Substitutions in a nanobody directed at a Stentor coeruleus autophagy-related protein

The target was an autophagy-related protein from Stentor coeruleus, with the sequence: MWKFKEDHTLDERKKEVGKIARFWPDKIPMVLEKFKNSRLDNIPKAKLLCPRTYSFFQFISCLRTKLKLDSKQALYVFANEKQLVTGDKSILELYEECKDEDGFLYLKYCEHETLGCNYNLSSE

The starting nanobody, numbered sequentially along its chain, was: QVQLVESGGGLVQPGGRLRLSCAASGFIFSLQVMQWYRQSPGTERELVAAISANGRITDYGDSVKGRFTISRDNAKTTVYLEMNSLKPEDTATYYCSAYHFMFEYWGRGTQVTVSS

Folding the sequences together gives this model.
Amino acid sequence: MWKFKEDHTLDERKKEVGKIARFWPDKIPMVLEKFKNSRLDNIPKAKLLCPRTYSFFQFISCLRTKLKLDSKQALYVFANEKQLVTGDKSILELYEECKDEDGFLYLKYCEHETLGCNYNLSSE
Amino acid sequence: QVQLVESGGGLVQPGGRLRLSCAASGFIFSLQVMQWYRQSPGTERELVAAISANGRITDYGDSVKGRFTISRDNAKTTVYLEMNSLKPEDTATYYCSAYHFMFEYWGRGTQVTVSS
Repeated sequence: MWKFKEDHTLDERKKEVGKIARFWPDKIPMVLEKFKNSRLDNIPKAKLLCPRTYSFFQFISCLRTKLKLDSKQALYVFANEKQLVTGDKSILELYEECKDEDGFLYLKYCEHETLGCNYNLSSE
Repeated sequence: QVQLVESGGGLVQPGGRLRLSCAASGFIFSLQVMQWYRQSPGTERELVAAISANGRITDYGDSVKGRFTISRDNAKTTVYLEMNSLKPEDTATYYCSAYHFMFEYWGRGTQVTVSS
């Protein structure tokens, strides 16, 4: 479940992607939200524009800085709430594989490696 | 440190004109797309205008097309909004915005009030 999709219709999201493509052709449009059960801070604005040339390591570095995380604090990112993203993938590769029908790449983050950052699901 | 500082707002009569300025610092201005947004109480922020880094591509909200003009001076690291034929519906706080390190930054806004 995505707050961004609750707040914006499909047509509005597609229109926004079109604007981004015109004005920021070198950027990947993303939506980044926290898993509900995570104790990490929220990002104030879910919409991000990531350079097409970024690796996942570069993306994580920026996100850790934004969240004010030190080296001891874990951070994991999942595409479409399902796929743990690894550091050897470029943001462009991730986008091509996982973009939504509206044109955004949807990512969630948490401090747990377990899928969905929800220990209630660990029993199954 | 990114800073965006809007100025030029004020009280003006319907049909009047104003010029807003946004002074930018803390990033390489000539590489960034710049935008103007506005917001009235009880409404969402809406896009007013956008201008590409080199100034060649512009876009406007439907309600302001033909009346407002966005421009930039990269040497002064400043983006402008020329507002003509102002209407009471243009009353809002006007915000300058830009992206840096994939995050969007906003100025504090400048108030424009169109009223007799």

The structures and binding effects described here, however plausible, were computed and not measured.

The first candidate carried Y99G in CDR3 and scored far below the starting design, which remained the baseline. Tyr99 had rested against the target's Trp24 and Leu49, whereas glycine made no stable contact and the nanobody shifted. The loop probably needed a large side chain here to hold its position.

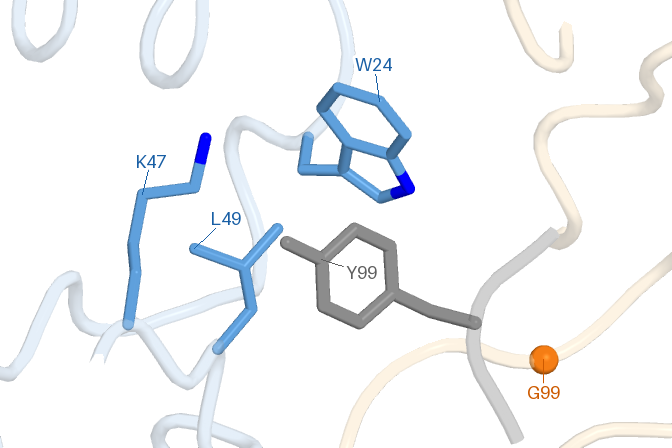
Y99G beside Trp24, Lys47 and Leu49, with the old side chain in gray, the new one in orange and target residues in blue. These views use one predicted model apiece and draw its polar contacts as dashes; some don't hold up in repeat predictions, and the text doesn't count them.

Combining I51G in CDR2 with M102Q in CDR3 gave much weaker predicted binding. Position 51 only grazed the target's Phe23 in either form. Gln102 kept methionine's backbone hydrogen bond with the target's Leu49 but lost contact with Phe59, and the nanobody's Glu104 lost its salt bridge to Lys45. A polar amide may have suited this hydrophobic patch poorly, although the glycine could also have disturbed the fold.

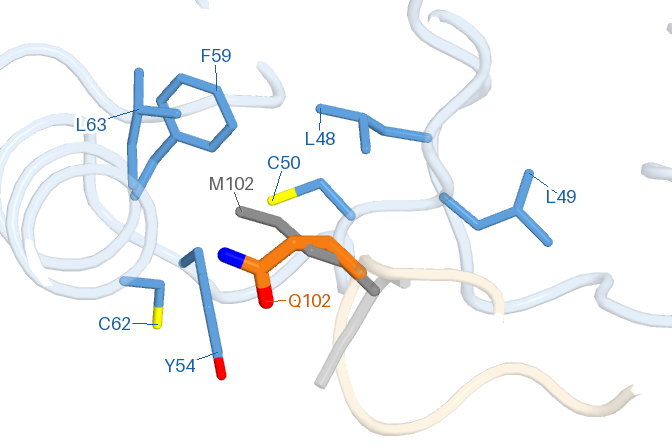
M102Q near the target's Leu49, Cys50, Phe59 and Cys62.

T58I, in CDR2, scored above the baseline and was carried forward. Threonine had brushed the target's Arg22 and Phe23, and isoleucine brushed only Phe23, so the local contacts did not explain the gain. The effect may have been indirect, since the nanobody's Met102 now reached Tyr54 and its Trp106 reached Lys45.

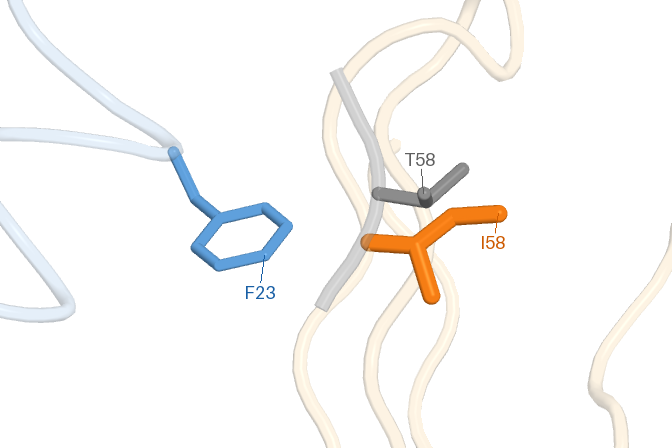
T58I next to the target's Phe23.

With M102I, the new baseline was predicted to bind far more weakly. Methionine had bonded to the backbone of the target's Leu49 and lain against Cys50, Tyr54 and Phe59. Isoleucine lost that bond and moved toward Ile43, Leu48, Leu63 and Lys66, while the neighboring Phe101 took over the contact with Cys50. The nanobody's Gln35 and Tyr37 also lost their hydrogen bonds to Lys19, suggesting that the cost lay in the altered pose.

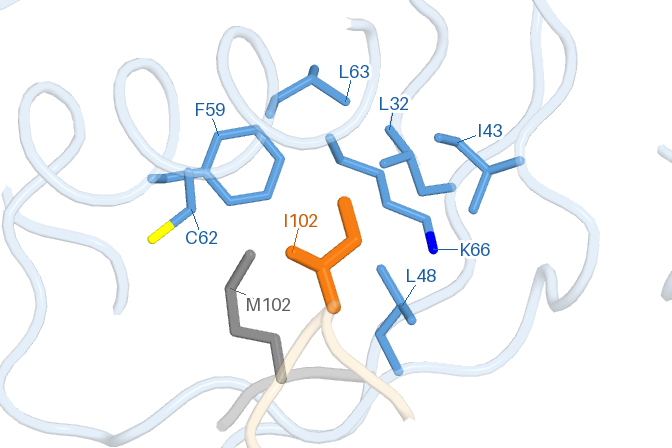
M102I among the target's Ile43, Leu48, Leu63 and Lys66.

A candidate pairing Q35A in CDR1 with Y99I fell well below the baseline. Gln35 had hydrogen-bonded to the target's Lys19, and both original residues had touched Trp24. The new complex could not be modelled reliably, so the effect of each substitution remained unclear.

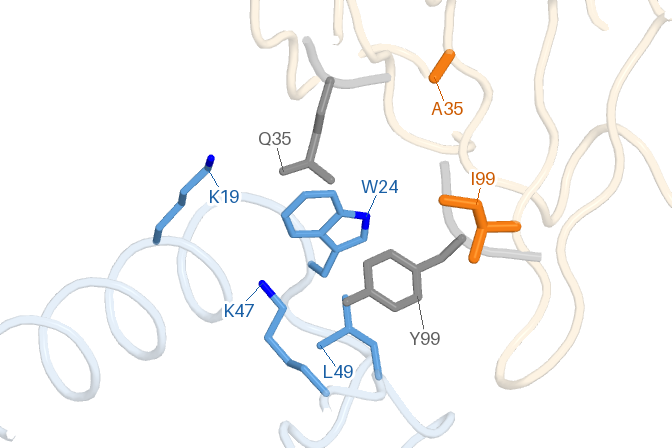
Y99I and Q35A with the target's Lys19, Trp24, Lys47 and Leu49.

S52Q in CDR2, together with M102I, also scored far lower. Where serine had leaned on the target's Phe23, glutamine hydrogen-bonded to its backbone. However, the pose moved much as it had with M102I alone: Ile102 lost the bond to Leu49, and Phe101 settled against Leu48, Cys50 and Pro51.

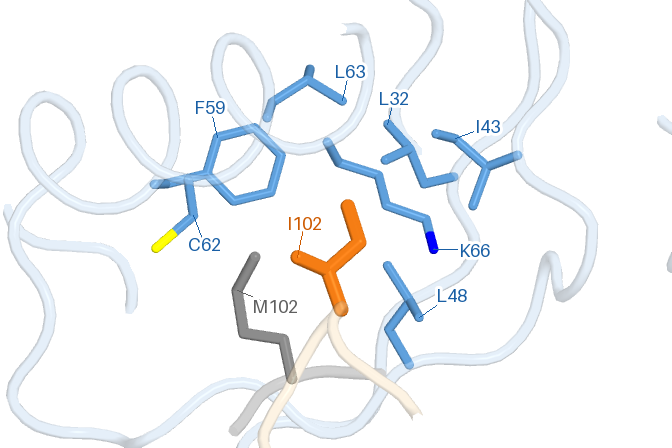
M102I with the target's Ile43, Leu48, Phe59 and Lys66.

The CDR3 pair Y99W and F101E was predicted to bind more tightly and became the baseline. The larger tryptophan ring kept tyrosine's contacts with the target's Trp24 and Leu49 and added Lys47 and Leu48. Phe101 had only skimmed the surface, whereas Glu101 made a backbone hydrogen bond with the target's Lys27. Either substitution, or both, could have produced the gain.

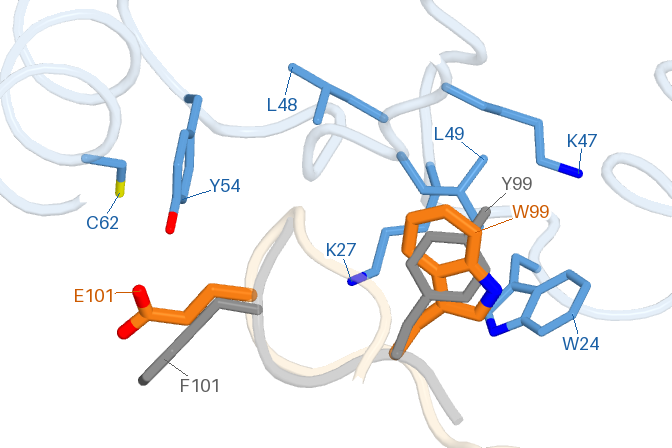
Y99W and F101E near the target's Trp24, Lys27, Lys47, Leu48 and Leu49.

M102R scored far below this baseline. Arginine kept the backbone bond with the target's Leu49 and hydrogen-bonded to Tyr54, but gave up methionine's contacts with Cys50, Phe59 and Cys62. The nanobody's Glu101 also lost its bond to Lys27. The charged side chain apparently avoided the hydrophobic patch and left it unfilled.

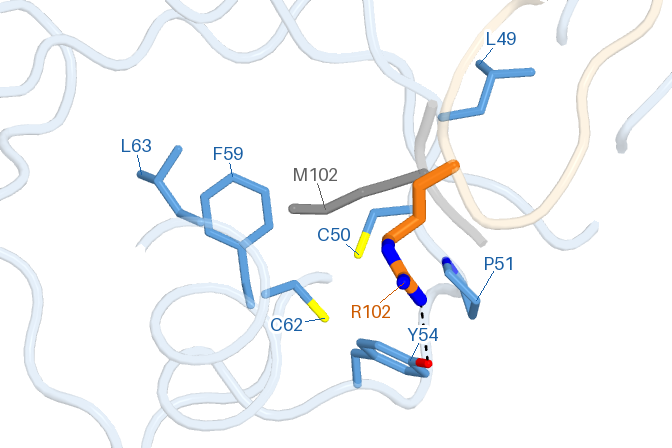
M102R beside the target's Leu49, Pro51, Tyr54 and Phe59.

Predicted binding was much weaker when D59W in CDR2 accompanied E101V. Asp59 had formed a salt bridge with the target's Arg22, which tryptophan could not reproduce, and Glu101 had bonded to Lys27. No dependable pose emerged to show what the replacements did.

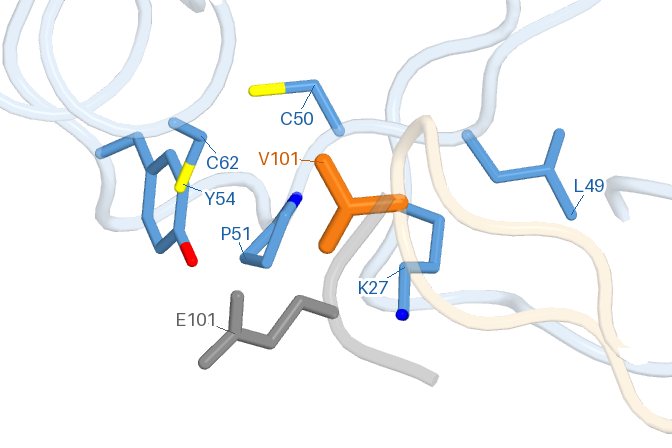
E101V laid onto the earlier design's pose, near the target's Lys27, Leu49 and Tyr54.

The CDR3 substitution F103R placed the next candidate well below the baseline. Phenylalanine had lain against the target's Leu48 and Lys66. Arginine lost this packing and brought a positive charge close to Lys66, probably adding repulsion.

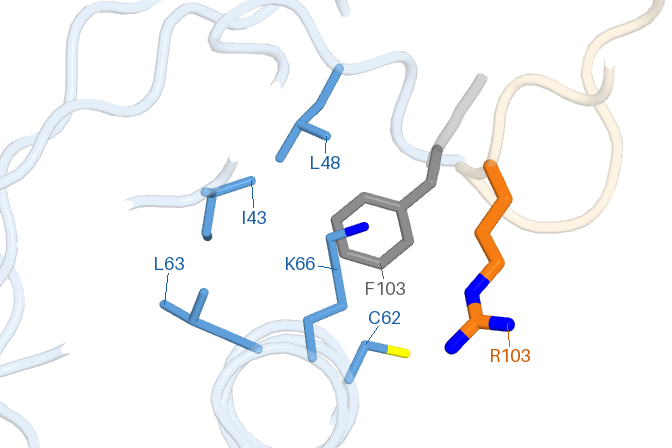
F103R facing the target's Leu48, Leu63 and Lys66.

Q35V with D59Y was predicted to bind far more weakly. Val35 still touched the target's Trp24, and Tyr59 still touched Phe23, but the hydrogen bond from position 35 to Lys19 and the salt bridge to Arg22 were gone. Packing alone seemed a poor replacement for these polar interactions, though their shares could not be separated.

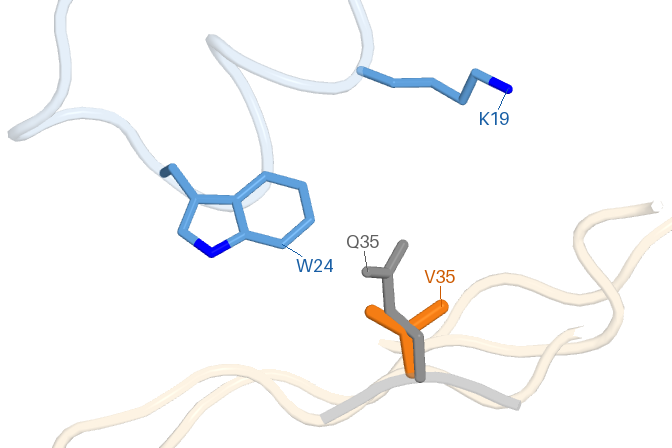
Q35V beside the target's Lys19 and Trp24.

V33P in CDR1, combined with E101G, scored about level with the baseline and was not retained. Proline, compact and nonpolar like valine, preserved the contacts with the target's Phe23 and Trp24. Glycine kept the backbone bond with Lys27, suggesting that this bond did not require the glutamate side chain.

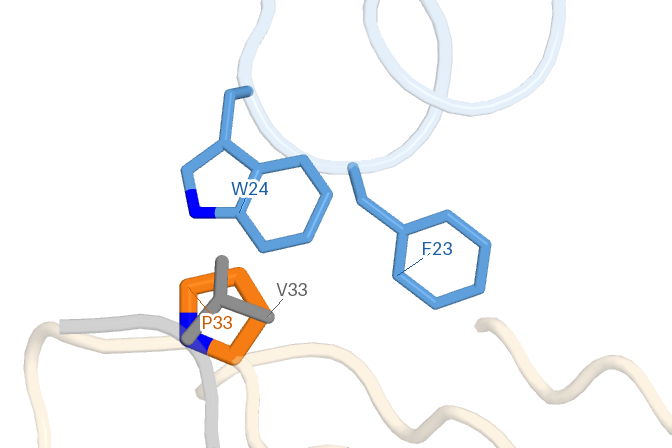
V33P against the target's Phe23 and Trp24.

The CDR2 pair I51W and D59N scored far lower than the baseline. Despite its size, Trp51 only grazed the target's Phe23 and Trp24. Asn59 stayed against Phe23 but lacked the charge for a salt bridge with Arg22, and the nanobody's Gln35 lost its bond to Lys19. The result was consistent with a need for an acid at position 59, although the tryptophan may have contributed.

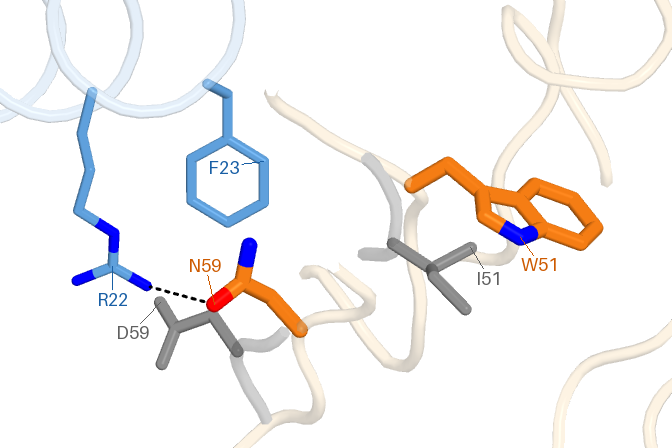
D59N and I51W near the target's Arg22 and Phe23.

W99Y together with M102I was predicted to bind more tightly, and both were carried forward. The restored tyrosine kept the contacts with the target's Trp24, Leu48 and Leu49, giving up Lys47. This time Ile102 preserved methionine's backbone bond with Leu49 and its packing against Cys50, Phe59 and Cys62, while the nanobody's Phe103 gained Ile43 and Leu63. The candidate differed from the earlier single M102I candidate only in having Glu101 for Phe101. Isoleucine therefore seemed to depend on its neighbor, perhaps because Phe101 had competed for the same patch.

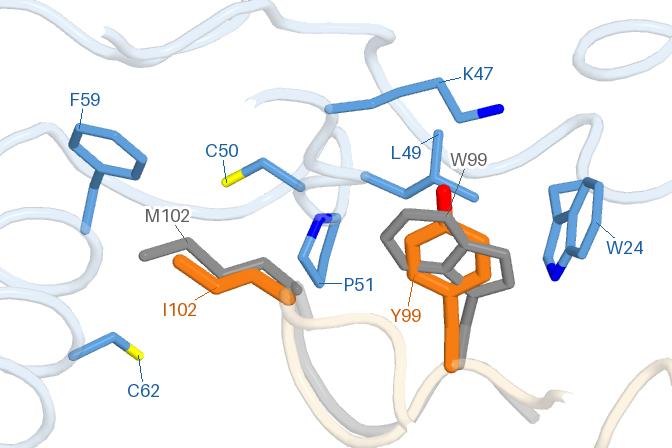
M102I and W99Y with the target's Trp24, Leu49, Cys50, Phe59 and Cys62.

F103Q scored far below the updated baseline. Phenylalanine had covered the target's Ile43, Leu48, Cys62, Leu63 and Lys66, but glutamine reached only Lys66. Its hydrogen bond to that lysine apparently could not make up for the lost hydrophobic contact.

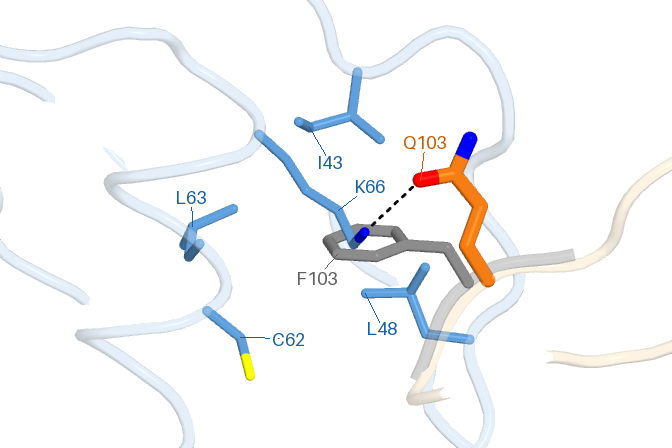
F103Q near the target's Ile43, Leu48, Cys62, Leu63 and Lys66.

Much weaker binding was predicted for I57Q in CDR2 combined with F103L. Gln57 touched the target's Phe23, as isoleucine had, while Leu103 kept only Lys66 among phenylalanine's partners. The nanobody's Glu101 gained a salt bridge and Tyr105 a hydrogen bond to Lys66, but these did not appear to compensate.

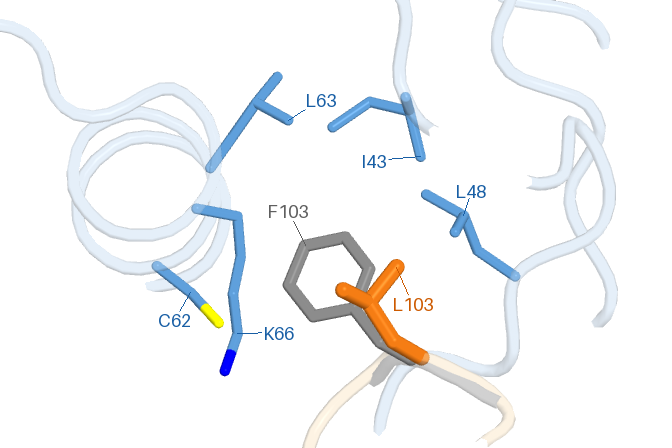
F103L beside the target's Ile43, Leu48, Leu63 and Lys66.

Paired with S52T, F103L again scored well below the baseline. Threonine made closer contact with the target's Phe23 than serine had, but Leu103 once more touched only Lys66. Although leucine was never tested alone, the repeated loss suggested that it lacked the breadth of the aromatic ring.

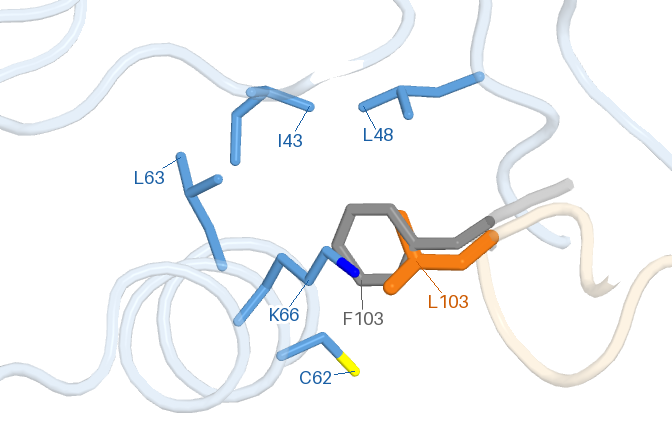
F103L with the target's Leu48, Cys62, Leu63 and Lys66.

The best design carried T58I, F101E and M102I and scored far above the starting nanobody, with a confidently modelled interface. Its sequence was: QVQLVESGGGLVQPGGRLRLSCAASGFIFSLQVMQWYRQSPGTERELVAAISANGRIIDYGDSVKGRFTISRDNAKTTVYLEMNSLKPEDTATYYCSAYHEIFEYWGRGTQVTVSS

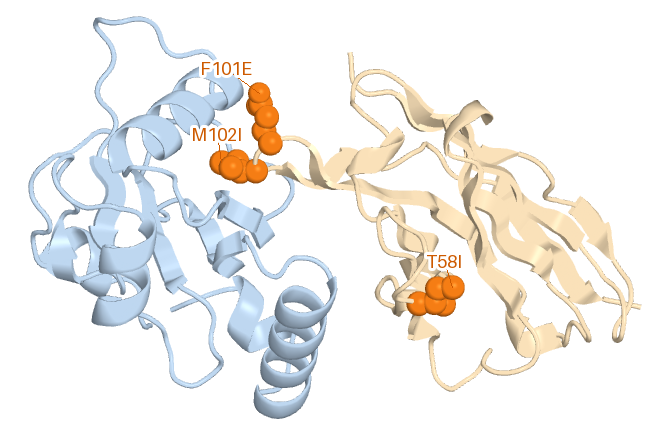
The final complex, with the target in pale blue, the nanobody in pale orange and the side chains that differ from the start as orange spheres.

Overall, the predictions favored a CDR3 that bonded to the backbone of the target's Leu49 and covered the surrounding hydrophobic surface. This called for tyrosine or tryptophan at position 99 against Trp24 and Leu49, methionine or isoleucine at 102 against Cys50, Phe59 and Cys62, and phenylalanine at 103 against Ile43, Leu48 and Leu63. Isoleucine at 102 was favored beside Glu101, but not beside Phe101. Isoleucine was also preferred to threonine at 58, despite its marginal contact.

Around the target's Phe23 and Trp24, the predictions favored a compact nonpolar residue at position 33, with Gln35 and Tyr37 hydrogen-bonding to Lys19 and Asp59 pairing with Arg22. Every candidate that replaced Gln35 or Asp59 scored far lower, though each carried a second substitution. The choices to avoid, on these predictions, were glycine at 99, polar or charged side chains at 102 and 103, and probably leucine at 103.